A lysine juts from one strand of the target, large ribosomal subunit protein uL24c of Pyropia yezoensis, beside a phenylalanine and a run of isoleucines. The binder modelled against this surface was a nanobody. All structures and outcomes here were computed, so each statement about binding is a prediction and not a measurement.

Target sequence: MKGPSKTTKNNTKIKLKKGDLVQVISGSDKTKTGEIIAIIYKTNKVIVKGINLKVKHKKPQQEGETGEIIKFEAPIHTSNVMLFSEQNNIASRSSVIINDKGQKIRKLKKTGELIK

Starting nanobody, numbered sequentially along the chain: QVQLVESGGGLVQAGGSLRLSCAVSGRTSSILSAGWFRQAPGKEREFVATIFWVDGDALYADSVKGRFTISRDTAKNMVFLQMNSLKIEDTALYYCAVSDGYSSDYYSRPAFYDYWGQGTQVTVSS

Predicted structure:
Amino acid sequence: MKGPSKTTKNNTKIKLKKGDLVQVISGSDKTKTGEIIAIIYKTNKVIVKGINLKVKHKKPQQEGETGEIIKFEAPIHTSNVMLFSEQNNIASRSSVIINDKGQKIRKLKKTGELIK
Amino acid sequence: QVQLVESGGGLVQAGGSLRLSCAVSGRTSSILSAGWFRQAPGKEREFVATIFWVDGDALYADSVKGRFTISRDTAKNMVFLQMNSLKIEDTALYYCAVSDGYSSDYYSRPAFYDYWGQGTQVTVSS
Repeated sequence: MKGPSKTTKNNTKIKLKKGDLVQVISGSDKTKTGEIIAIIYKTNKVIVKGINLKVKHKKPQQEGETGEIIKFEAPIHTSNVMLFSEQNNIASRSSVIINDKGQKIRKLKKTGELIK
Repeated sequence: QVQLVESGGGLVQAGGSLRLSCAVSGRTSSILSAGWFRQAPGKEREFVATIFWVDGDALYADSVKGRFTISRDTAKNMVFLQMNSLKIEDTALYYCAVSDGYSSDYYSRPAFYDYWGQGTQVTVSS
């Protein structure tokens, strides 16, 4: 069976922004929270502080030197995170609304909180 | 499977300017960070600047802040370093490097970068 309409153009505009607090909703980091530090629009991925940590290490180059271990955040798909409300301690999807000045703002569906 | 070629180095008088270029080729789709490092004879390789590929956010070593500007052209897979107000102590072999990651903590560590160029010499004279 072919997947339903992978070409439905469900490439909805990414509603997440750099600086947003999100909670991981699936995978090995499920329930952890972190700030979005980068967004990769081409692949619908985000980089979240402290999440999806990968390791690089470098062997010592001279006798007596210690090796080096580098930890960094690798991208994760936006489907694996949701905006997180610290005030209400809950993850929520959002919708876009227009304020009195005609500006688009985001509203958390579960809490009604407005975020920019 | 990524190759980097630096160019734009040369001899310049103190107070002058140079612009370095780095052409990145091969499997470039995974690149998330690009940076410049430098090494003077007898010294360890020193961080100069890094840029996040997606949004162009940049970080600099304190010794070059306000004088150097890193930039990139994602369409041409190019990284640049504009060096102004050059000092004798900026004399070094300058390397371009790229990484498949981003890190606010480790961006200045050479070990973070997966592929390196051969370097271009910058020599600043009095």

That lysine, target Lys56, met Ser99, Asp100, Phe112 and Asp114 of the binder's CDR3 loop, while CDR2 reached target Lys18. The starting nanobody served as the current lead, and each edit below was made to the binder.

The first design, Tyr106Gly, removed a CDR3 ring that rested on target Ile70 and Lys71. For this variant, predicted affinity held steady, and the lead stayed. Gly106 only grazed Ile70, but binder Tyr102 took over target Ala38 and Ile47 from binder Phe52, perhaps compensating.

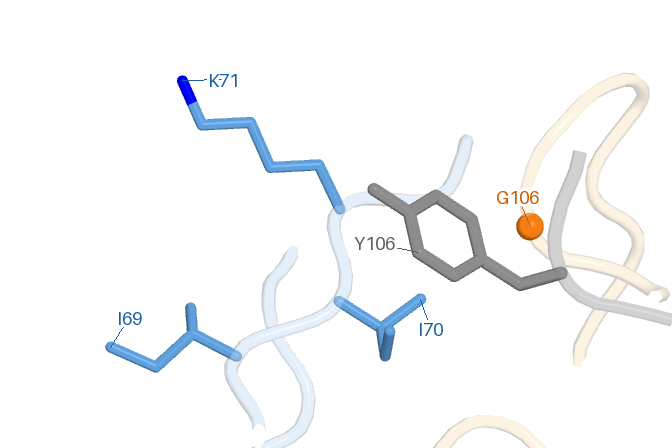
Tyr106Gly beside target Ile69, Ile70 and Lys71, with the old side chain gray, the new one orange and target residues blue. Throughout, dashed lines are the polar contacts of just the one model drawn; a bond that most other predictions lack is treated as absent in the text.

Gly101Phe enlarged a CDR3 residue that brushed target Phe72. Grafting it onto the current lead left the modelled grip about the same, so it was dropped. The ring settled against target Lys56 and Phe72, but binder Ser99 and Asp100 let go of Lys56, possibly cancelling the gain.

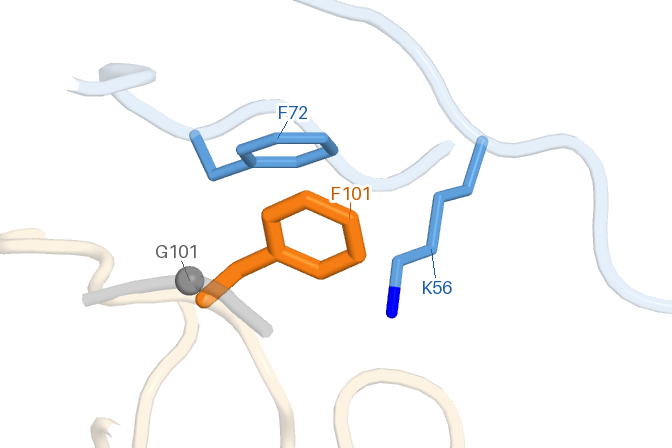
Gly101Phe with target Lys56 and Phe72.

Asp105Gln, Tyr106Trp and Phe112Ile came together in CDR3. Asp105 had formed a salt bridge with target Lys49, Tyr106 lay on target Ile70 and Lys71, and Phe112 covered Ile70 and Phe72 while its backbone hydrogen-bonded to Lys56. With these applied, predicted binding fell sharply. No reliable pose emerged, and no single edit could be blamed.

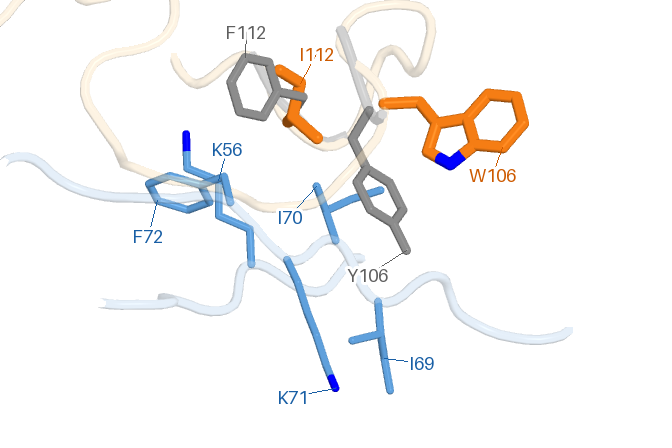
Tyr106Trp and Phe112Ile laid onto the earlier pose, near target Lys56, Ile70 and Phe72.

Asp114Trp replaced a CDR3 salt-bridge partner of target Lys56. Following this edit, the complex showed impaired predicted binding. Its pose was uncertain, but a bulky neutral ring probably made a poor substitute for the negative charge.

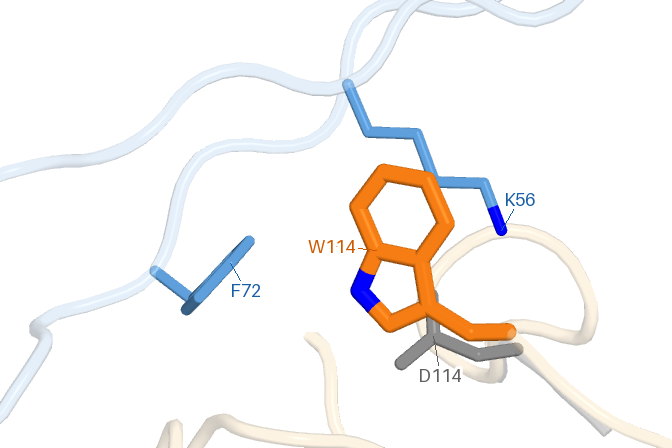
Asp114Trp near target Lys56 and Phe72.

Ser103Thr, Arg109Gln and Ala111Gly altered CDR3 residues that touched, respectively, target Phe72; Glu68, through a salt bridge, and Ile70; and Lys58, Glu68 and Ile70. For this variant, computed affinity declined steeply. The binder could not be placed with confidence. Lost charge, lost packing or a looser loop might each have contributed.

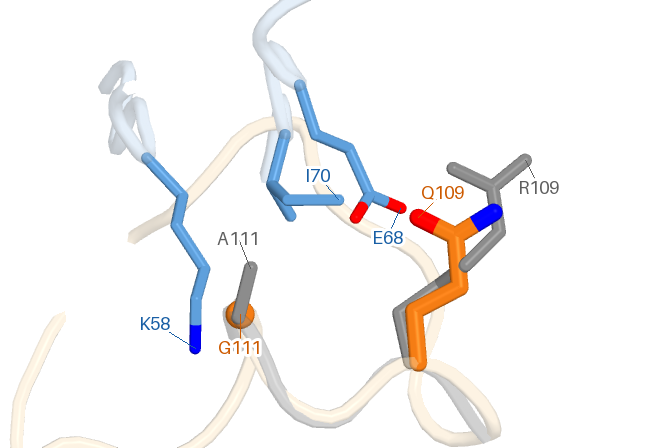
Ala111Gly and Arg109Gln laid onto the earlier pose, by target Lys58, Glu68 and Ile70.

Ser104Leu removed a CDR3 hydroxyl that hydrogen-bonded to target Lys49. Grafting it on improved the predicted grip, and this design became the current lead. Leu104 had no lasting contact of its own. Binder Asp100 gained a salt bridge to target Lys54, binder Tyr102 took over Ala38 and Ile47 from binder Phe52, and binder Asp57 lost target Lys18. The benefit may have come indirectly, through a shifted loop.

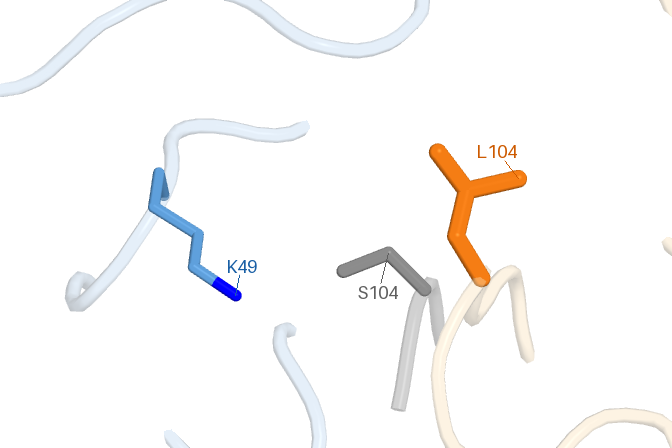
Ser104Leu beside target Lys49.

Tyr102Arg changed the CDR3 ring now lying on target Ile37, Ala38 and Ile47. With it applied, binding was predicted to drop heavily. No dependable pose was found. A positive charge likely suited neither this greasy patch nor the surrounding lysines.

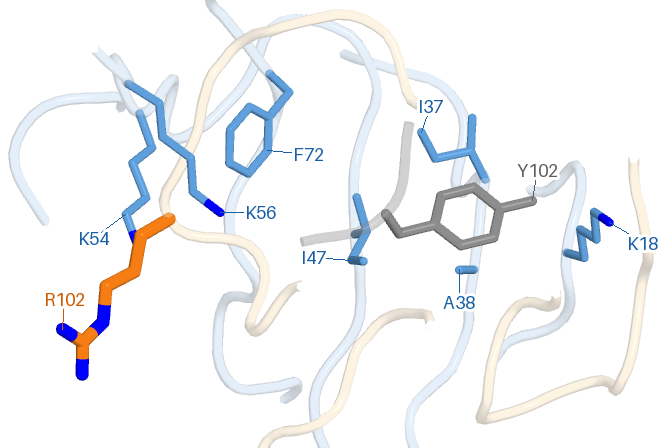
Tyr102Arg laid onto the earlier pose, among target Ile37, Ala38, Ile47 and nearby lysines.

Tyr102Trp put a larger ring at that same patch. Following this edit, the complex showed improved modelled binding and became the current lead. Trp102 only skimmed target Ile37, Ala38, Ile47 and Glu73. However, binder Leu104 now reached Ile37, binder Phe52 regained Ala38 and binder Asp57 recovered Lys18, so the ring may have helped by repositioning its neighbours.

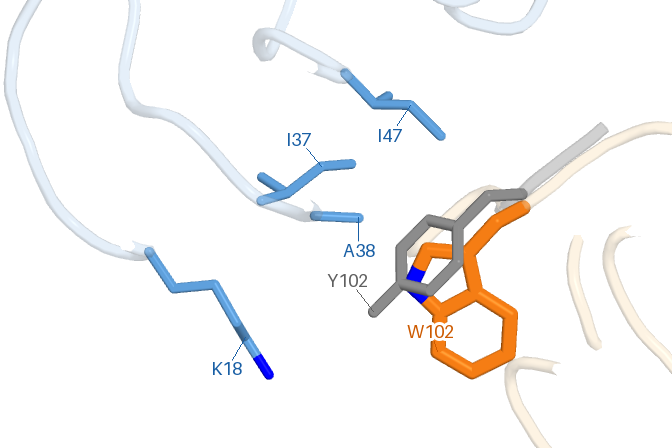
Tyr102Trp with target Lys18, Ile37, Ala38 and Ile47.

Ser103Phe, Ala111Ile and Asp114Met made CDR3 bulkier and greasier. Ser103 had lightly touched target Phe72 and Glu73, Ala111 sat against target Lys58 and Glu68, and Asp114 paired with Lys56. For this variant, predicted affinity plunged, leaving no trustworthy pose. Crowding or the missing charge could have been responsible, but the edits were not tried separately.

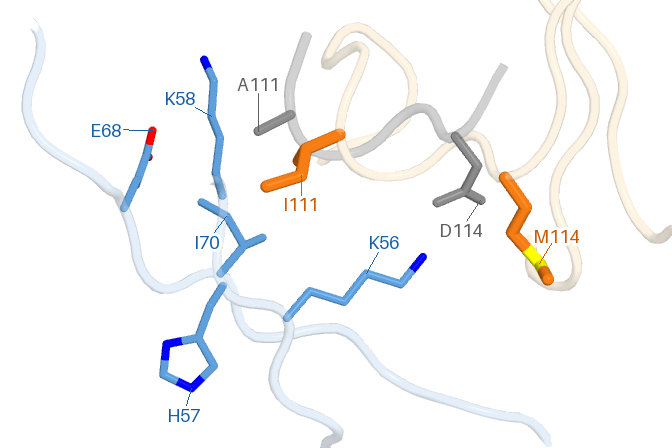
Ala111Ile and Asp114Met near target Lys56, Lys58, Glu68 and Ile70.

The next design combined Phe52Leu in CDR2 with Ser99Gly and Gly101Val in CDR3. Phe52 had rested on target Ala38, Ser99 hydrogen-bonded to target Lys56, and Gly101 grazed target Phe72. Grafting these on tightened the computed grip, and all were carried into the new lead. Leu52 kept Ala38, Gly99 made no stable contact, and Val101 nestled against Lys56 and Phe72. Binder Trp102 settled onto Ile37 and binder Ser103 onto Phe72, while binder Val54 left Ile40 and binder Phe112 left Phe72. Better packing was a plausible cause, though the credit belonged to the set.

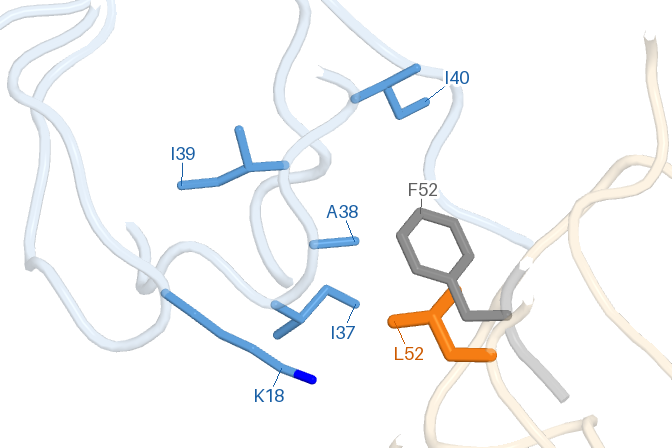
Phe52Leu beside target Lys18 and Ile37 through Ile40.

Asp55Ala removed a CDR2 salt bridge to target Lys18. With it applied, predicted binding went far down. Ala55 merely brushed target Ile39, and binder Trp102 slid from Ile37 to Ile47. The charge pair had probably helped anchor the binder.

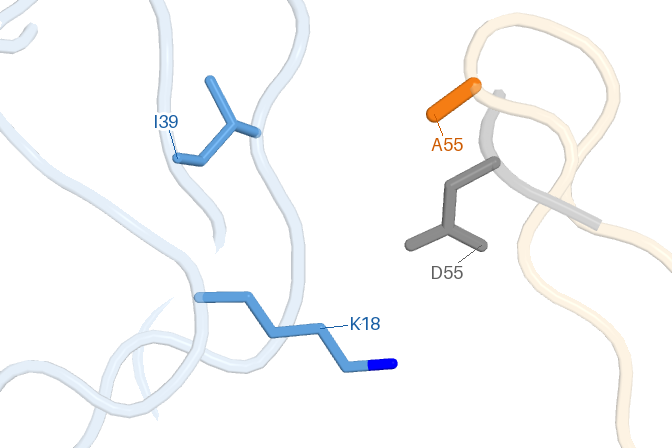
Asp55Ala with target Lys18 and Ile39.

Ser103Pro changed the CDR3 serine lying against target Phe72. Following this edit, modelled binding was severely impaired and the pose was unresolved. Proline restricts the backbone and lacks an amide hydrogen, which may have distorted the loop.

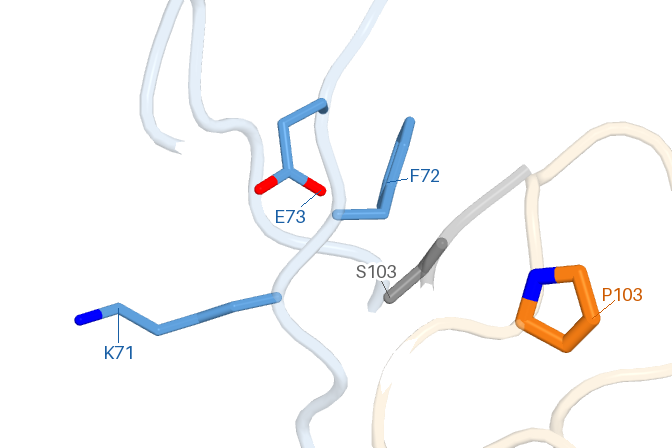
Ser103Pro near target Lys71, Phe72 and Glu73.

Trp102Phe shrank the CDR3 ring on target Ile37. For this variant, predicted affinity declined sharply. Phe102 still lay on Ile37, and although binder Arg109 lost target Ile70, the contacts did not explain so large a fall. Tryptophan's breadth, or the polar group that both it and tyrosine carry, may have mattered.

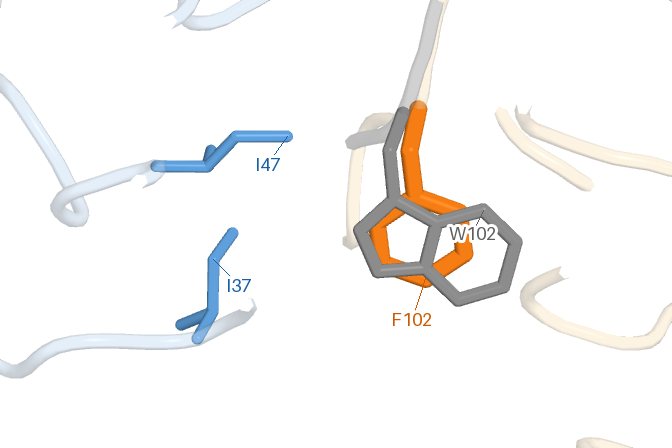
Trp102Phe with target Ile37 and Ile47.

Asp55Glu lengthened the CDR2 acid paired with target Lys18. Grafting it on greatly loosened the predicted grip. Glu55 lay against target Tyr41 and lost the salt bridge, while binder Trp102 left Ile37. Taken with the alanine result, this suggested that the position needed both aspartate's charge and its short reach.

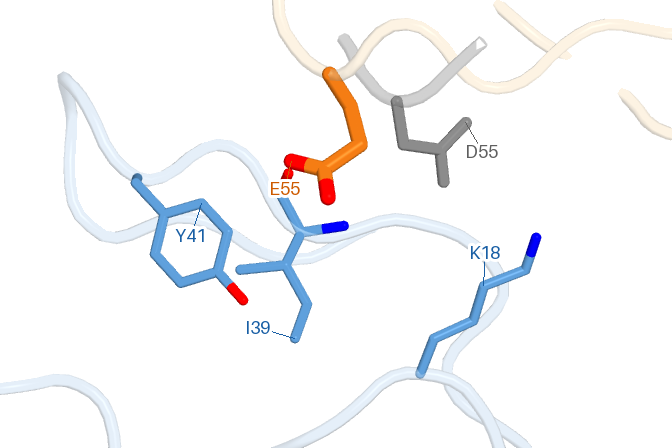
Asp55Glu with target Lys18, Ile39 and Tyr41.

Ser29Gly changed a CDR1 residue with no persistent target contact. With it applied, predicted binding stayed flat, and the lead was retained. Gly29 also stayed clear of the target, which likely explained the indifference, although binder Val54 regained target Ile40.

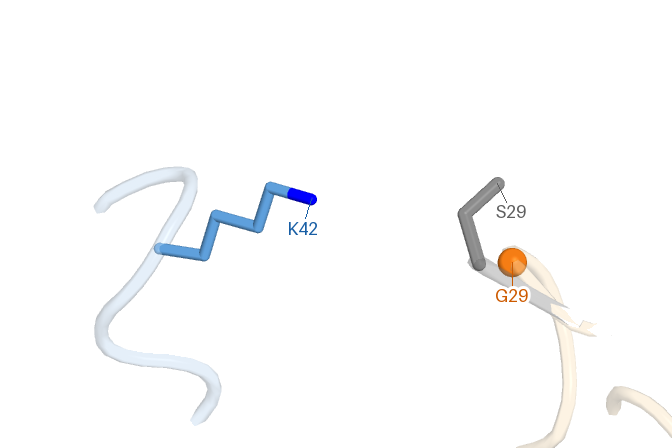
Ser29Gly near target Lys42.

Phe112Glu replaced a CDR3 ring resting on target Ile70. Following this edit, the complex showed much weaker computed binding. Glu112 scarcely reached Ile70, and a charged side chain was probably poor cover for that hydrophobic surface.

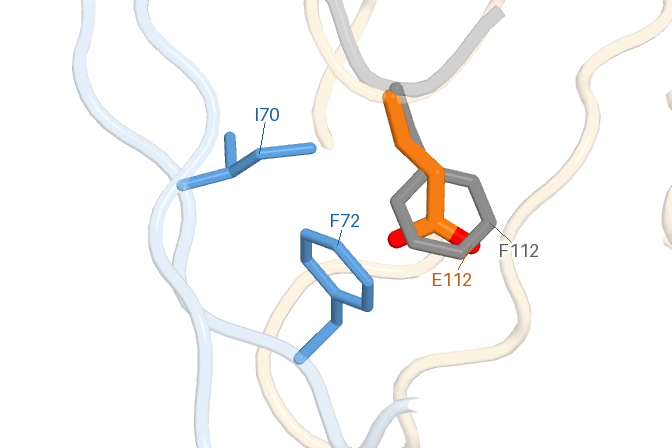
Phe112Glu with target Ile70 and Phe72.

The best design overall carried Phe52Leu, Ser99Gly, Gly101Val, Tyr102Trp and Ser104Leu. It was predicted to bind far better than the starting nanobody, with a confidently modelled interface.

Its sequence: QVQLVESGGGLVQAGGSLRLSCAVSGRTSSILSAGWFRQAPGKEREFVATILWVDGDALYADSVKGRFTISRDTAKNMVFLQMNSLKIEDTALYYCAVGDVWSLDYYSRPAFYDYWGQGTQVTVSS

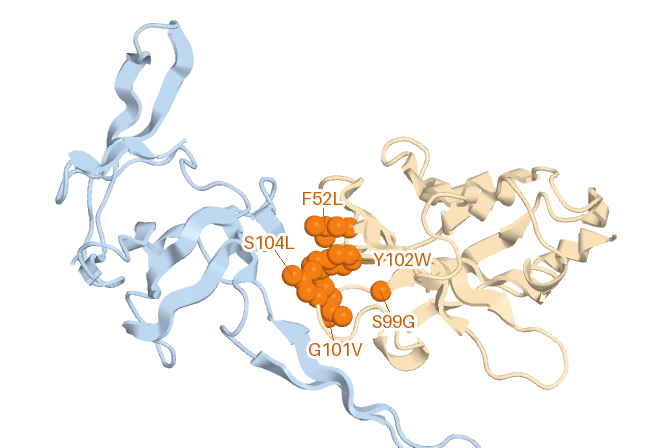
The final complex, with the target pale blue, the binder pale orange and side chains that differ from the start as orange spheres.

On this target, the predictions favored acids facing the lysines, with hydrophobic packing between them. The clearest cases were binder Asp55 at target Lys18 and binder Asp114 at target Lys56. Binder Asp57 and Asp100 joined those pairings, while binder Asp105 met Lys49 and binder Arg109 met Glu68, though none of these was edited alone.

For packing, the predictions favored binder Trp102 and Leu104 by target Ile37, and binder Phe112 on target Ile70. Binder Leu52 on Ala38 and Val101 against Lys56 and Phe72 were supported only as a set with Gly99. Binder positions 29 and 106 tolerated glycine. The changes to avoid were removing or lengthening the acid at 55, tryptophan at 114, arginine or phenylalanine at 102, proline at 103 and an acid at 112.